Reshaping a nanobody against a bacterial GxxExxY protein

A histidine sits on a strand of the target, a bacterial GxxExxY protein, just past a short charged loop. Its ring can both lie against aromatic side chains and form hydrogen bonds, and with the starting nanobody it did both. All structures and binding outcomes described here were computed, and none was measured.

Target sequence: MEEKILYKDESYELVGCAYRVFNSLGYGDHERIYGNAYVIELEEKGFKFKRELCCRRFHKGKQVGKYFLDFLVKKEHHIVVELKVGREIHLRFKKQVLQYLQATGIRLGIIFLFSPSGVVFERIIL

Starting nanobody: QVQLVESGGGLVQAGGSLRLSCAASGSISNIFFMGWYRQAPGKQRELVAAIIGKGLLIYADSVKGRFTISRDNAKNTVYLQMNSLKPGDTAVYYCNLEKKQGSRYADYWGQGTQVTVSS

Residues are numbered sequentially along each chain, not by an antibody scheme, and every swap was made in the nanobody.

The first variant was F33A+I52L+L57P+Y105W. Phe33 in CDR1 had rested on target Lys50, and Tyr105 in CDR3 on target His77 and His78. In CDR2, Ile52 had met target Thr104, while Leu57 touched target Phe58 and shared a backbone hydrogen bond with target Arg56. Predicted affinity was far lower than at the start. The variant could not be placed reliably on the target, so no single swap could be blamed.

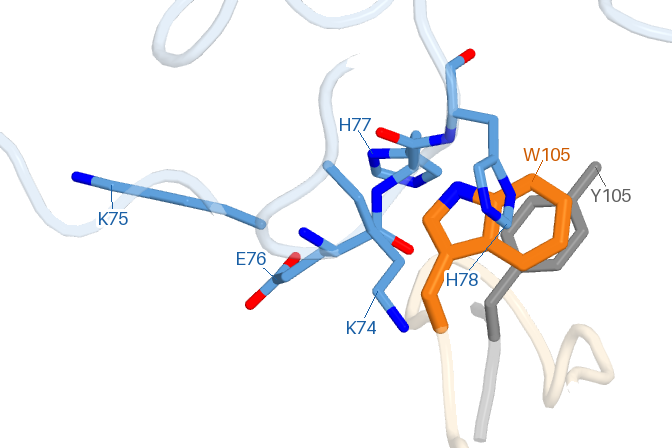
Y105W, overlaid on the earlier pose, with the old side chain gray, the new one orange and target Lys74 through His78 blue. Only one of the repeated predictions is pictured each time, with dashes for its possible hydrogen bonds; the text counts only contacts that most of the models share.

Next came F32T+L56D+L57T+Y105H. Besides revisiting positions 57 and 105, it replaced Phe32, which lay against target Leu72, His78, Thr104 and Ile106, and Leu56, which reached target Cys55, Arg57, Tyr67 and Ala103. The modelled interaction got much weaker, with no dependable arrangement of the two proteins. Putting polar groups into largely nonpolar contacts may have contributed.

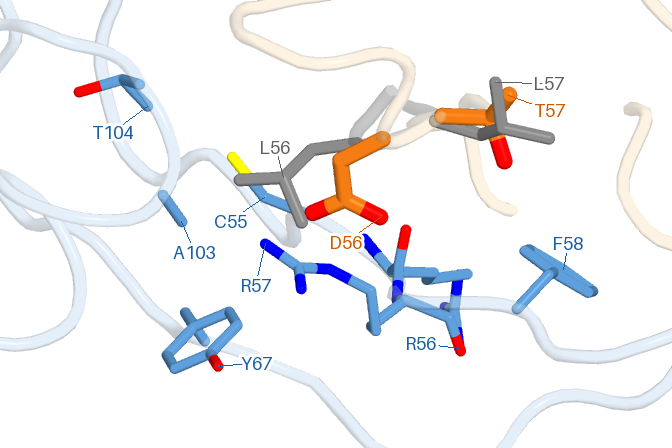
L56D and L57T, overlaid on the earlier pose, near target Cys55, Arg56, Phe58 and Ala103.

In F33L+L57I+Y59G+Y105R, the newly varied residue was Tyr59 in CDR2, which had only grazed target Cys54 and Arg56. This variant was predicted to bind far more weakly than the start, and its placement was uncertain. Glycine might have loosened CDR2, though the other swaps could equally have been responsible.

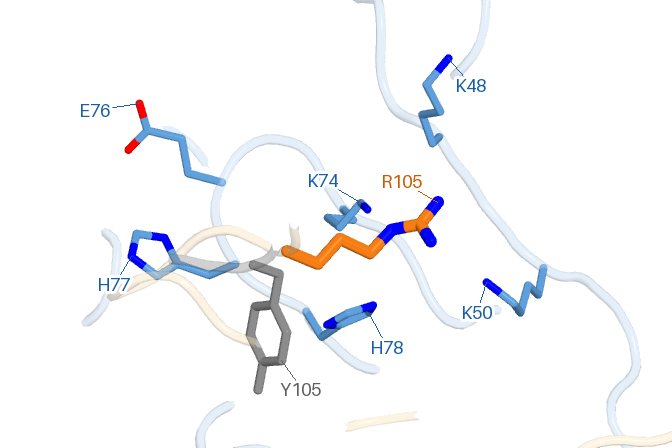
Y105R, overlaid on the earlier pose, near target Lys50, Lys74, Glu76 and His78.

F32V+F33W+G55V+Y105L altered both CDR1 phenylalanines, the tyrosine beside the target histidines, and Gly55, which lightly brushed target Arg56. The set was predicted to destabilize the complex severely. No trustworthy contacts emerged, but removing the rings that met target His78 was one plausible cost.

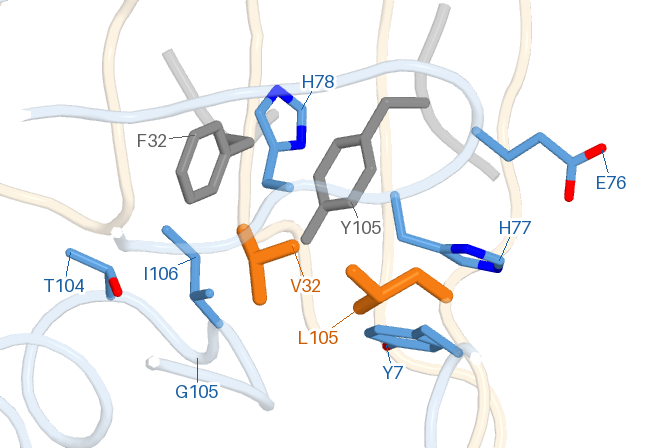
F32V and Y105L with target His77, His78, Thr104 and Ile106.

K54R+L57P+S103V+R104E involved several backbone contacts. Lys54 had been hydrogen bonded to target Ala103, Leu57 to target Arg56 and Ser103 to target His77, while Arg104 skimmed target Glu76. Predicted affinity fell far below that of the start. Without a credible model of the complex, the cause remained open.

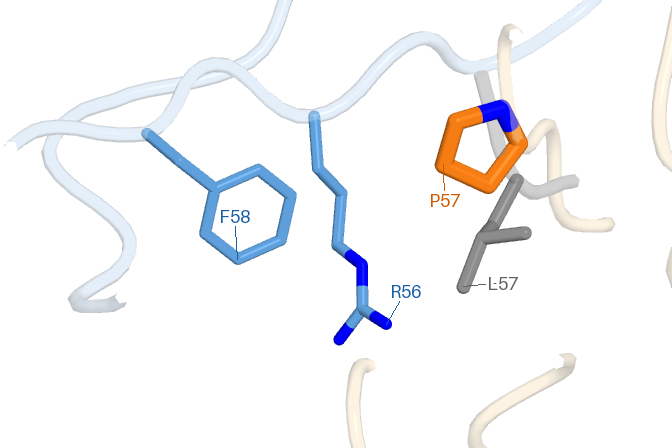
L57P with target Arg56 and Phe58.

The single swap Q101E changed a CDR3 glutamine that had no lasting contact with the target. The modelled interaction was essentially unchanged, and the starting design was retained. Glutamate found no partner either, which probably explains why the added charge mattered so little.

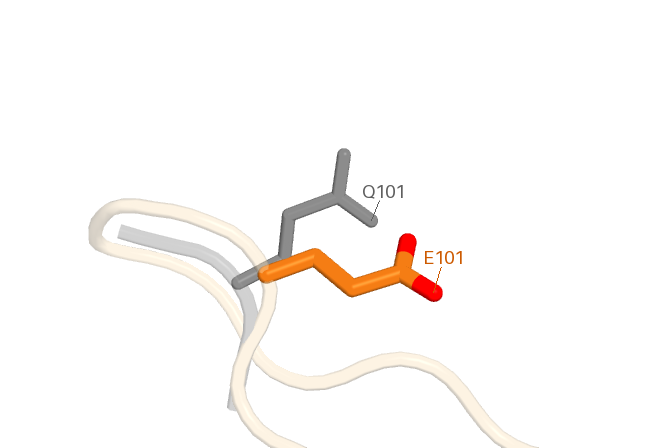
Q101E, with no target residue close enough to be drawn.

L57P+I58V changed neighbours in CDR2. Leu57 had engaged target Arg56 and Phe58, and Ile58 had leaned on target Leu53 and Cys55. This variant was predicted to bind more tightly and became the best design so far. Pro57 made only glancing contact with target Cys54 and Cys55, and Val58 stayed against target Leu53. Nanobody Tyr59 gained a backbone hydrogen bond with target Cys54, while nanobody Leu56 traded target Cys55, Arg57 and Tyr67 for Tyr100 and Thr104. Proline lacks a backbone amide hydrogen and valine is shorter than isoleucine, so together they may have let CDR2 settle differently along the target strand. A swap can thus alter contacts well beyond its own position.

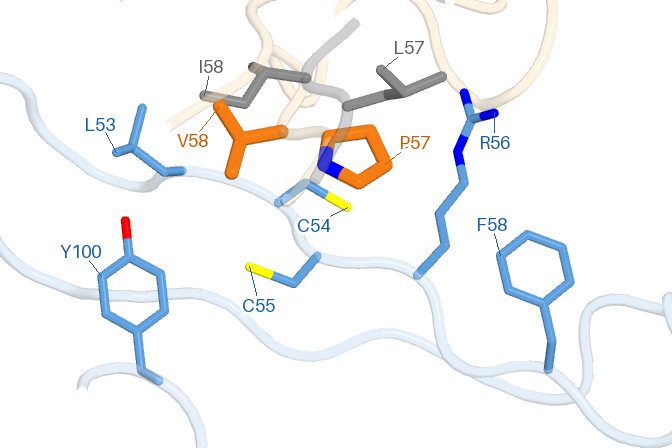
I58V and L57P with target Leu53 through Arg56, Phe58 and Tyr100.

On that background came F32S+G53Q+L56W+Y59E. Phe32 had sat against target Leu72, His78 and Ile106, Gly53 at the fringe of target Thr104, and Leu56 against target Tyr100, Ala103 and Thr104. Tyr59 had engaged target Cys54 and Arg56. The modelled interaction became far weaker, and no convincing fit was found. Losing aromatic rings while adding bulk near the target helix could have spoiled the match in shape.

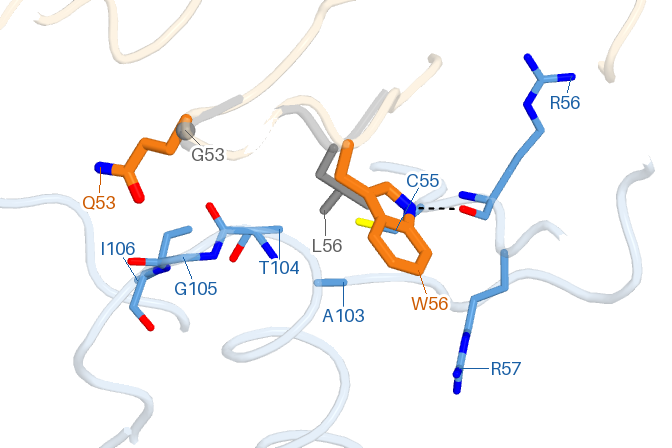
L56W and G53Q with target Cys55, Arg56, Ala103 and Thr104.

Y105W was then tried alone, replacing a tyrosine that now rested only on target His78. Predicted affinity was higher, and the swap was carried forward. Tryptophan kept that contact, spread onto target Lys74 and Glu76, and hydrogen bonded to the Glu76 backbone. Its broader ring and indole NH probably suited this loop. Elsewhere, nanobody Lys54 gained contacts with target Thr104 and Gly105, including a backbone hydrogen bond to the former. Y105W had also been in the first variant, a reminder that a poor combination can contain a useful swap.

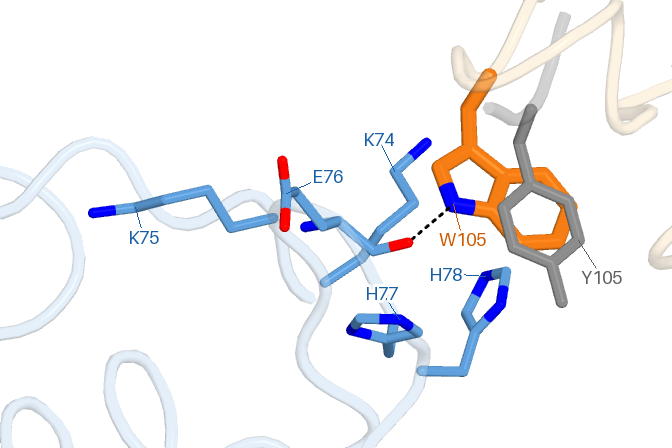
Y105W with target Lys74 through His78.

F33G+M34R+I52L+Q101E followed. Phe33 had still touched target Lys50 and Ile52 target Thr104, whereas Met34 and Gln101 had no persistent partners. The combination was predicted to stabilize the complex, making it the best design so far. Gly33, Arg34 and Glu101 made no consistent contact, and Leu52 only skirted target Leu53, Leu72, Ala103 and Thor104. Nanobody Lys54 regained its backbone bond with target Ala103 and eased off target Thor104. These contacts did not explain the gain, and no one swap could be credited.

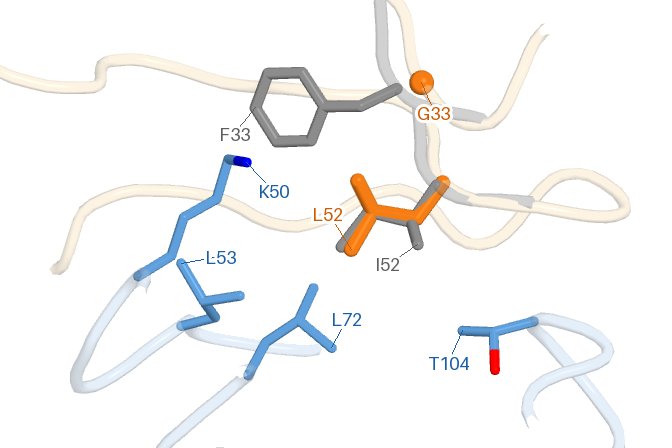
I52L and F33G with target Lys50, Leu53, Leu72 and Thor104.

K54L replaced the lysine that bonded to the target Ala103 backbone and lay against target Gly105. Predicted affinity dropped sharply, and the nanobody's position became uncertain. Leucine can make the same backbone bond, so the side chain itself probably mattered. A flexible, positive lysine may suit the end of a helix, where carbonyl oxygens are exposed.

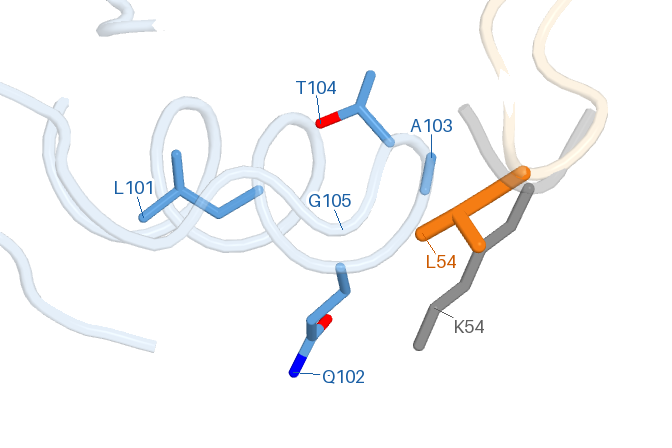
K54L, overlaid on the earlier pose, near target Leu101 through Gly105.

L52I+K54R+L56N+V58I reworked CDR2, changing that lysine again along with the loosely engaged Leu52. Leu56 had by now been touching target Cys55, Ala103 and Thr104, and Val58 target Leu53. The variant was predicted to bind much more weakly and yielded no reliable contacts. Polar asparagine may have suited the site of Leu56 poorly, but its effect could not be separated from the rest.

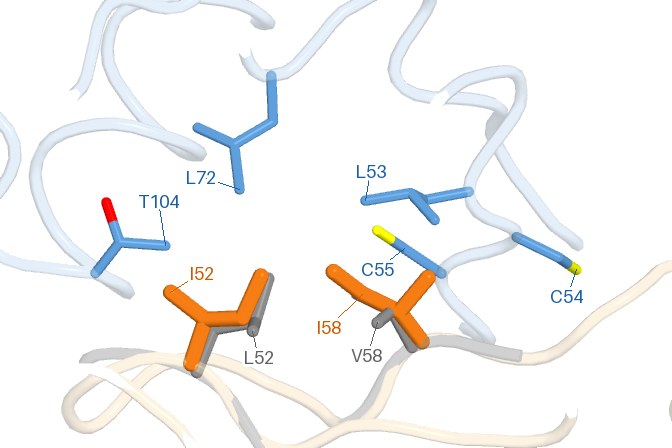
V58I and L52I, overlaid on the earlier pose, near target Leu53, Cys55, Leu72 and Thr104.

V58I alone restored the original residue opposite target Leu53. It was predicted to destabilize the complex greatly. Isoleucine still touched target Leu53, so the contacts offered no explanation. Perhaps the rearranged CDR2 had no room for an extra carbon, which would suggest that valine contributed to the earlier gain from L57P+I58V.

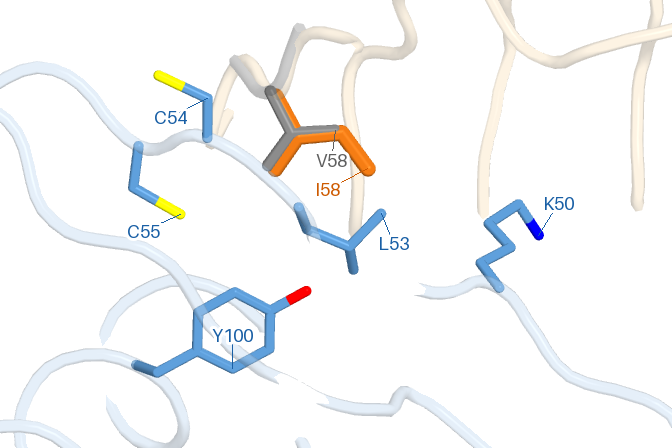
V58I with target Lys50, Leu53, Cys54, Cys55 and Tyr100.

G55R put a long side chain where glycine had made faint contact with target Ala103. Predicted affinity stayed about level, and the swap was not kept. Arg55 lay against target Ala103 and hydrogen bonded to its backbone and that of target Gln102, while nanobody Leu52 settled against target Leu72. However, nanobody Lys54 lost its bond to target Ala103, so gains and losses may have cancelled.

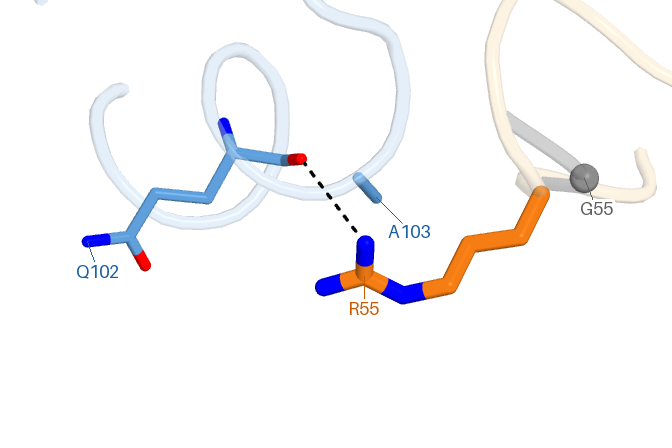
G55R with target Gln102 and Ala103.

P57F exchanged the proline at the edge of target Cys54 and Cys55 for an aromatic residue. The modelled interaction got weaker. Phenylalanine merely brushed those cysteines and target Arg56, and a backbone hydrogen bond from nanobody framework Phe67 to that arginine disappeared. Proline's value may have lain in shaping the backbone more than in touching the target.

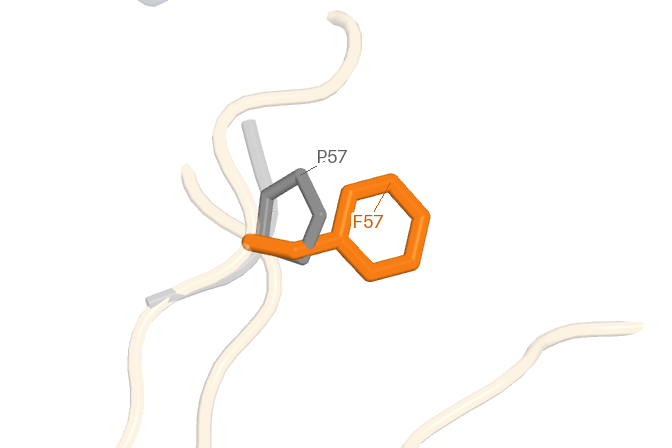
P57F, with no target residue near enough to be drawn.

F32I+P57E changed the same proline together with the ring seated against target Leu72, His78 and Ile106. Predicted affinity was much lower, with no well-defined complex. Every variant that replaced Phe32 fared badly, which suggests that the ring mattered, although it was never swapped alone.

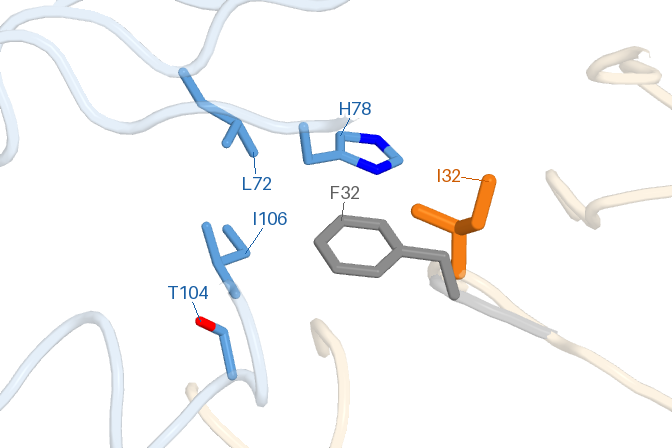
F32I, overlaid on the earlier pose, near target Leu72, His78, Thr104 and Ile106.

In L56W+W105L, two residues traded identities. Leu56 had contacted target Cys55, Ala103 and Thr104, while Trp105 had covered target Lys74 and His78 and bonded to the target Glu76 backbone. The exchange was predicted to destabilize the complex heavily, leaving its geometry unresolved. Leucine cannot supply the indole hydrogen bond, and tryptophan may have been too large beside the target helix.

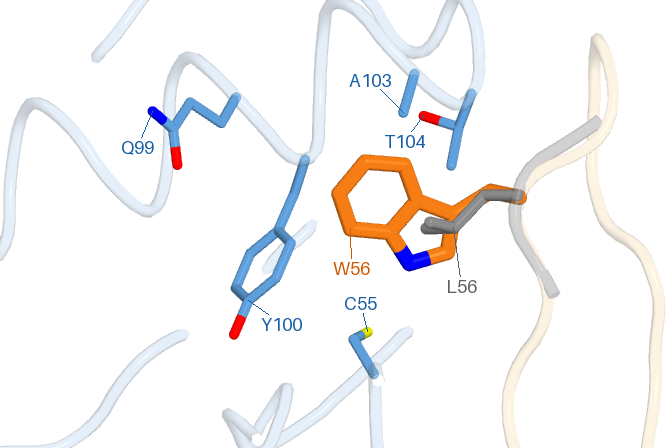
L56W, overlaid on the earlier pose, near target Cys55, Tyr100, Ala103 and Thr104.

The best design overall carried F33G+M34R+I52L+L57P+I58V+Q101E+Y105W. It was predicted to bind far more tightly than the start, and its interface was modelled with confidence.

Final nanobody: QVQLVESGGGLVQAGGSLRLSCAASGSISNIFGRGWYRQAPGKQRELVAAILGKGLPVYADSVKGRFTISRDNAKNTVYLQMNSLKPGDTAVYYCNLEKKEGSRWADYWGQGTQVTVSS

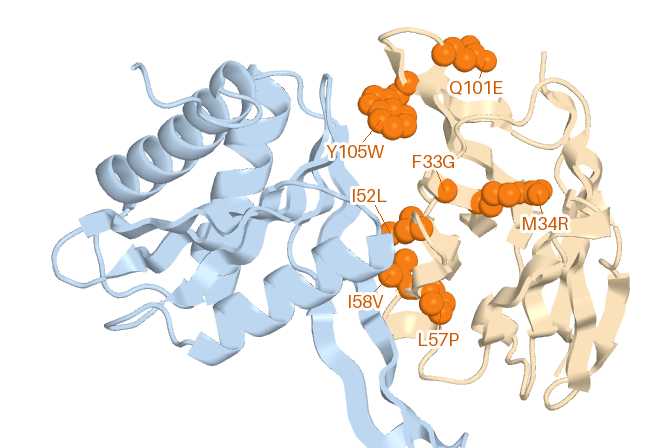
The whole final complex, with the target pale blue, the nanobody pale orange and side chains that differ from the start as orange spheres.

Against this target, the predictions favored aromatic residues around target His78: a phenylalanine at nanobody position 32 that also reached target Leu72 and Ile106, and a tryptophan at 105 that also bonded to the target Glu76 backbone. Acidic nanobody residues, never varied, complemented the target's lysines: Glu98 paired with Lys50 and Lys74, Asp107 with Lys74, and Asp61 with Lys66.

In CDR2, the predictions favored lysine at 54 beside the end of the target helix, leucine at 56, proline at 57 and a compact valine at 58, with Tyr59 bonded backbone to backbone with target Cys54. They tolerated glycine at 33, arginine at 55 and either glutamine or glutamate at 101. The clearest things to avoid were leucine at 54, phenylalanine at 57 and isoleucine at 58. Replacing Phe32, Leu56 or Tyr59 was also disfavored, though only ever tested alongside other swaps.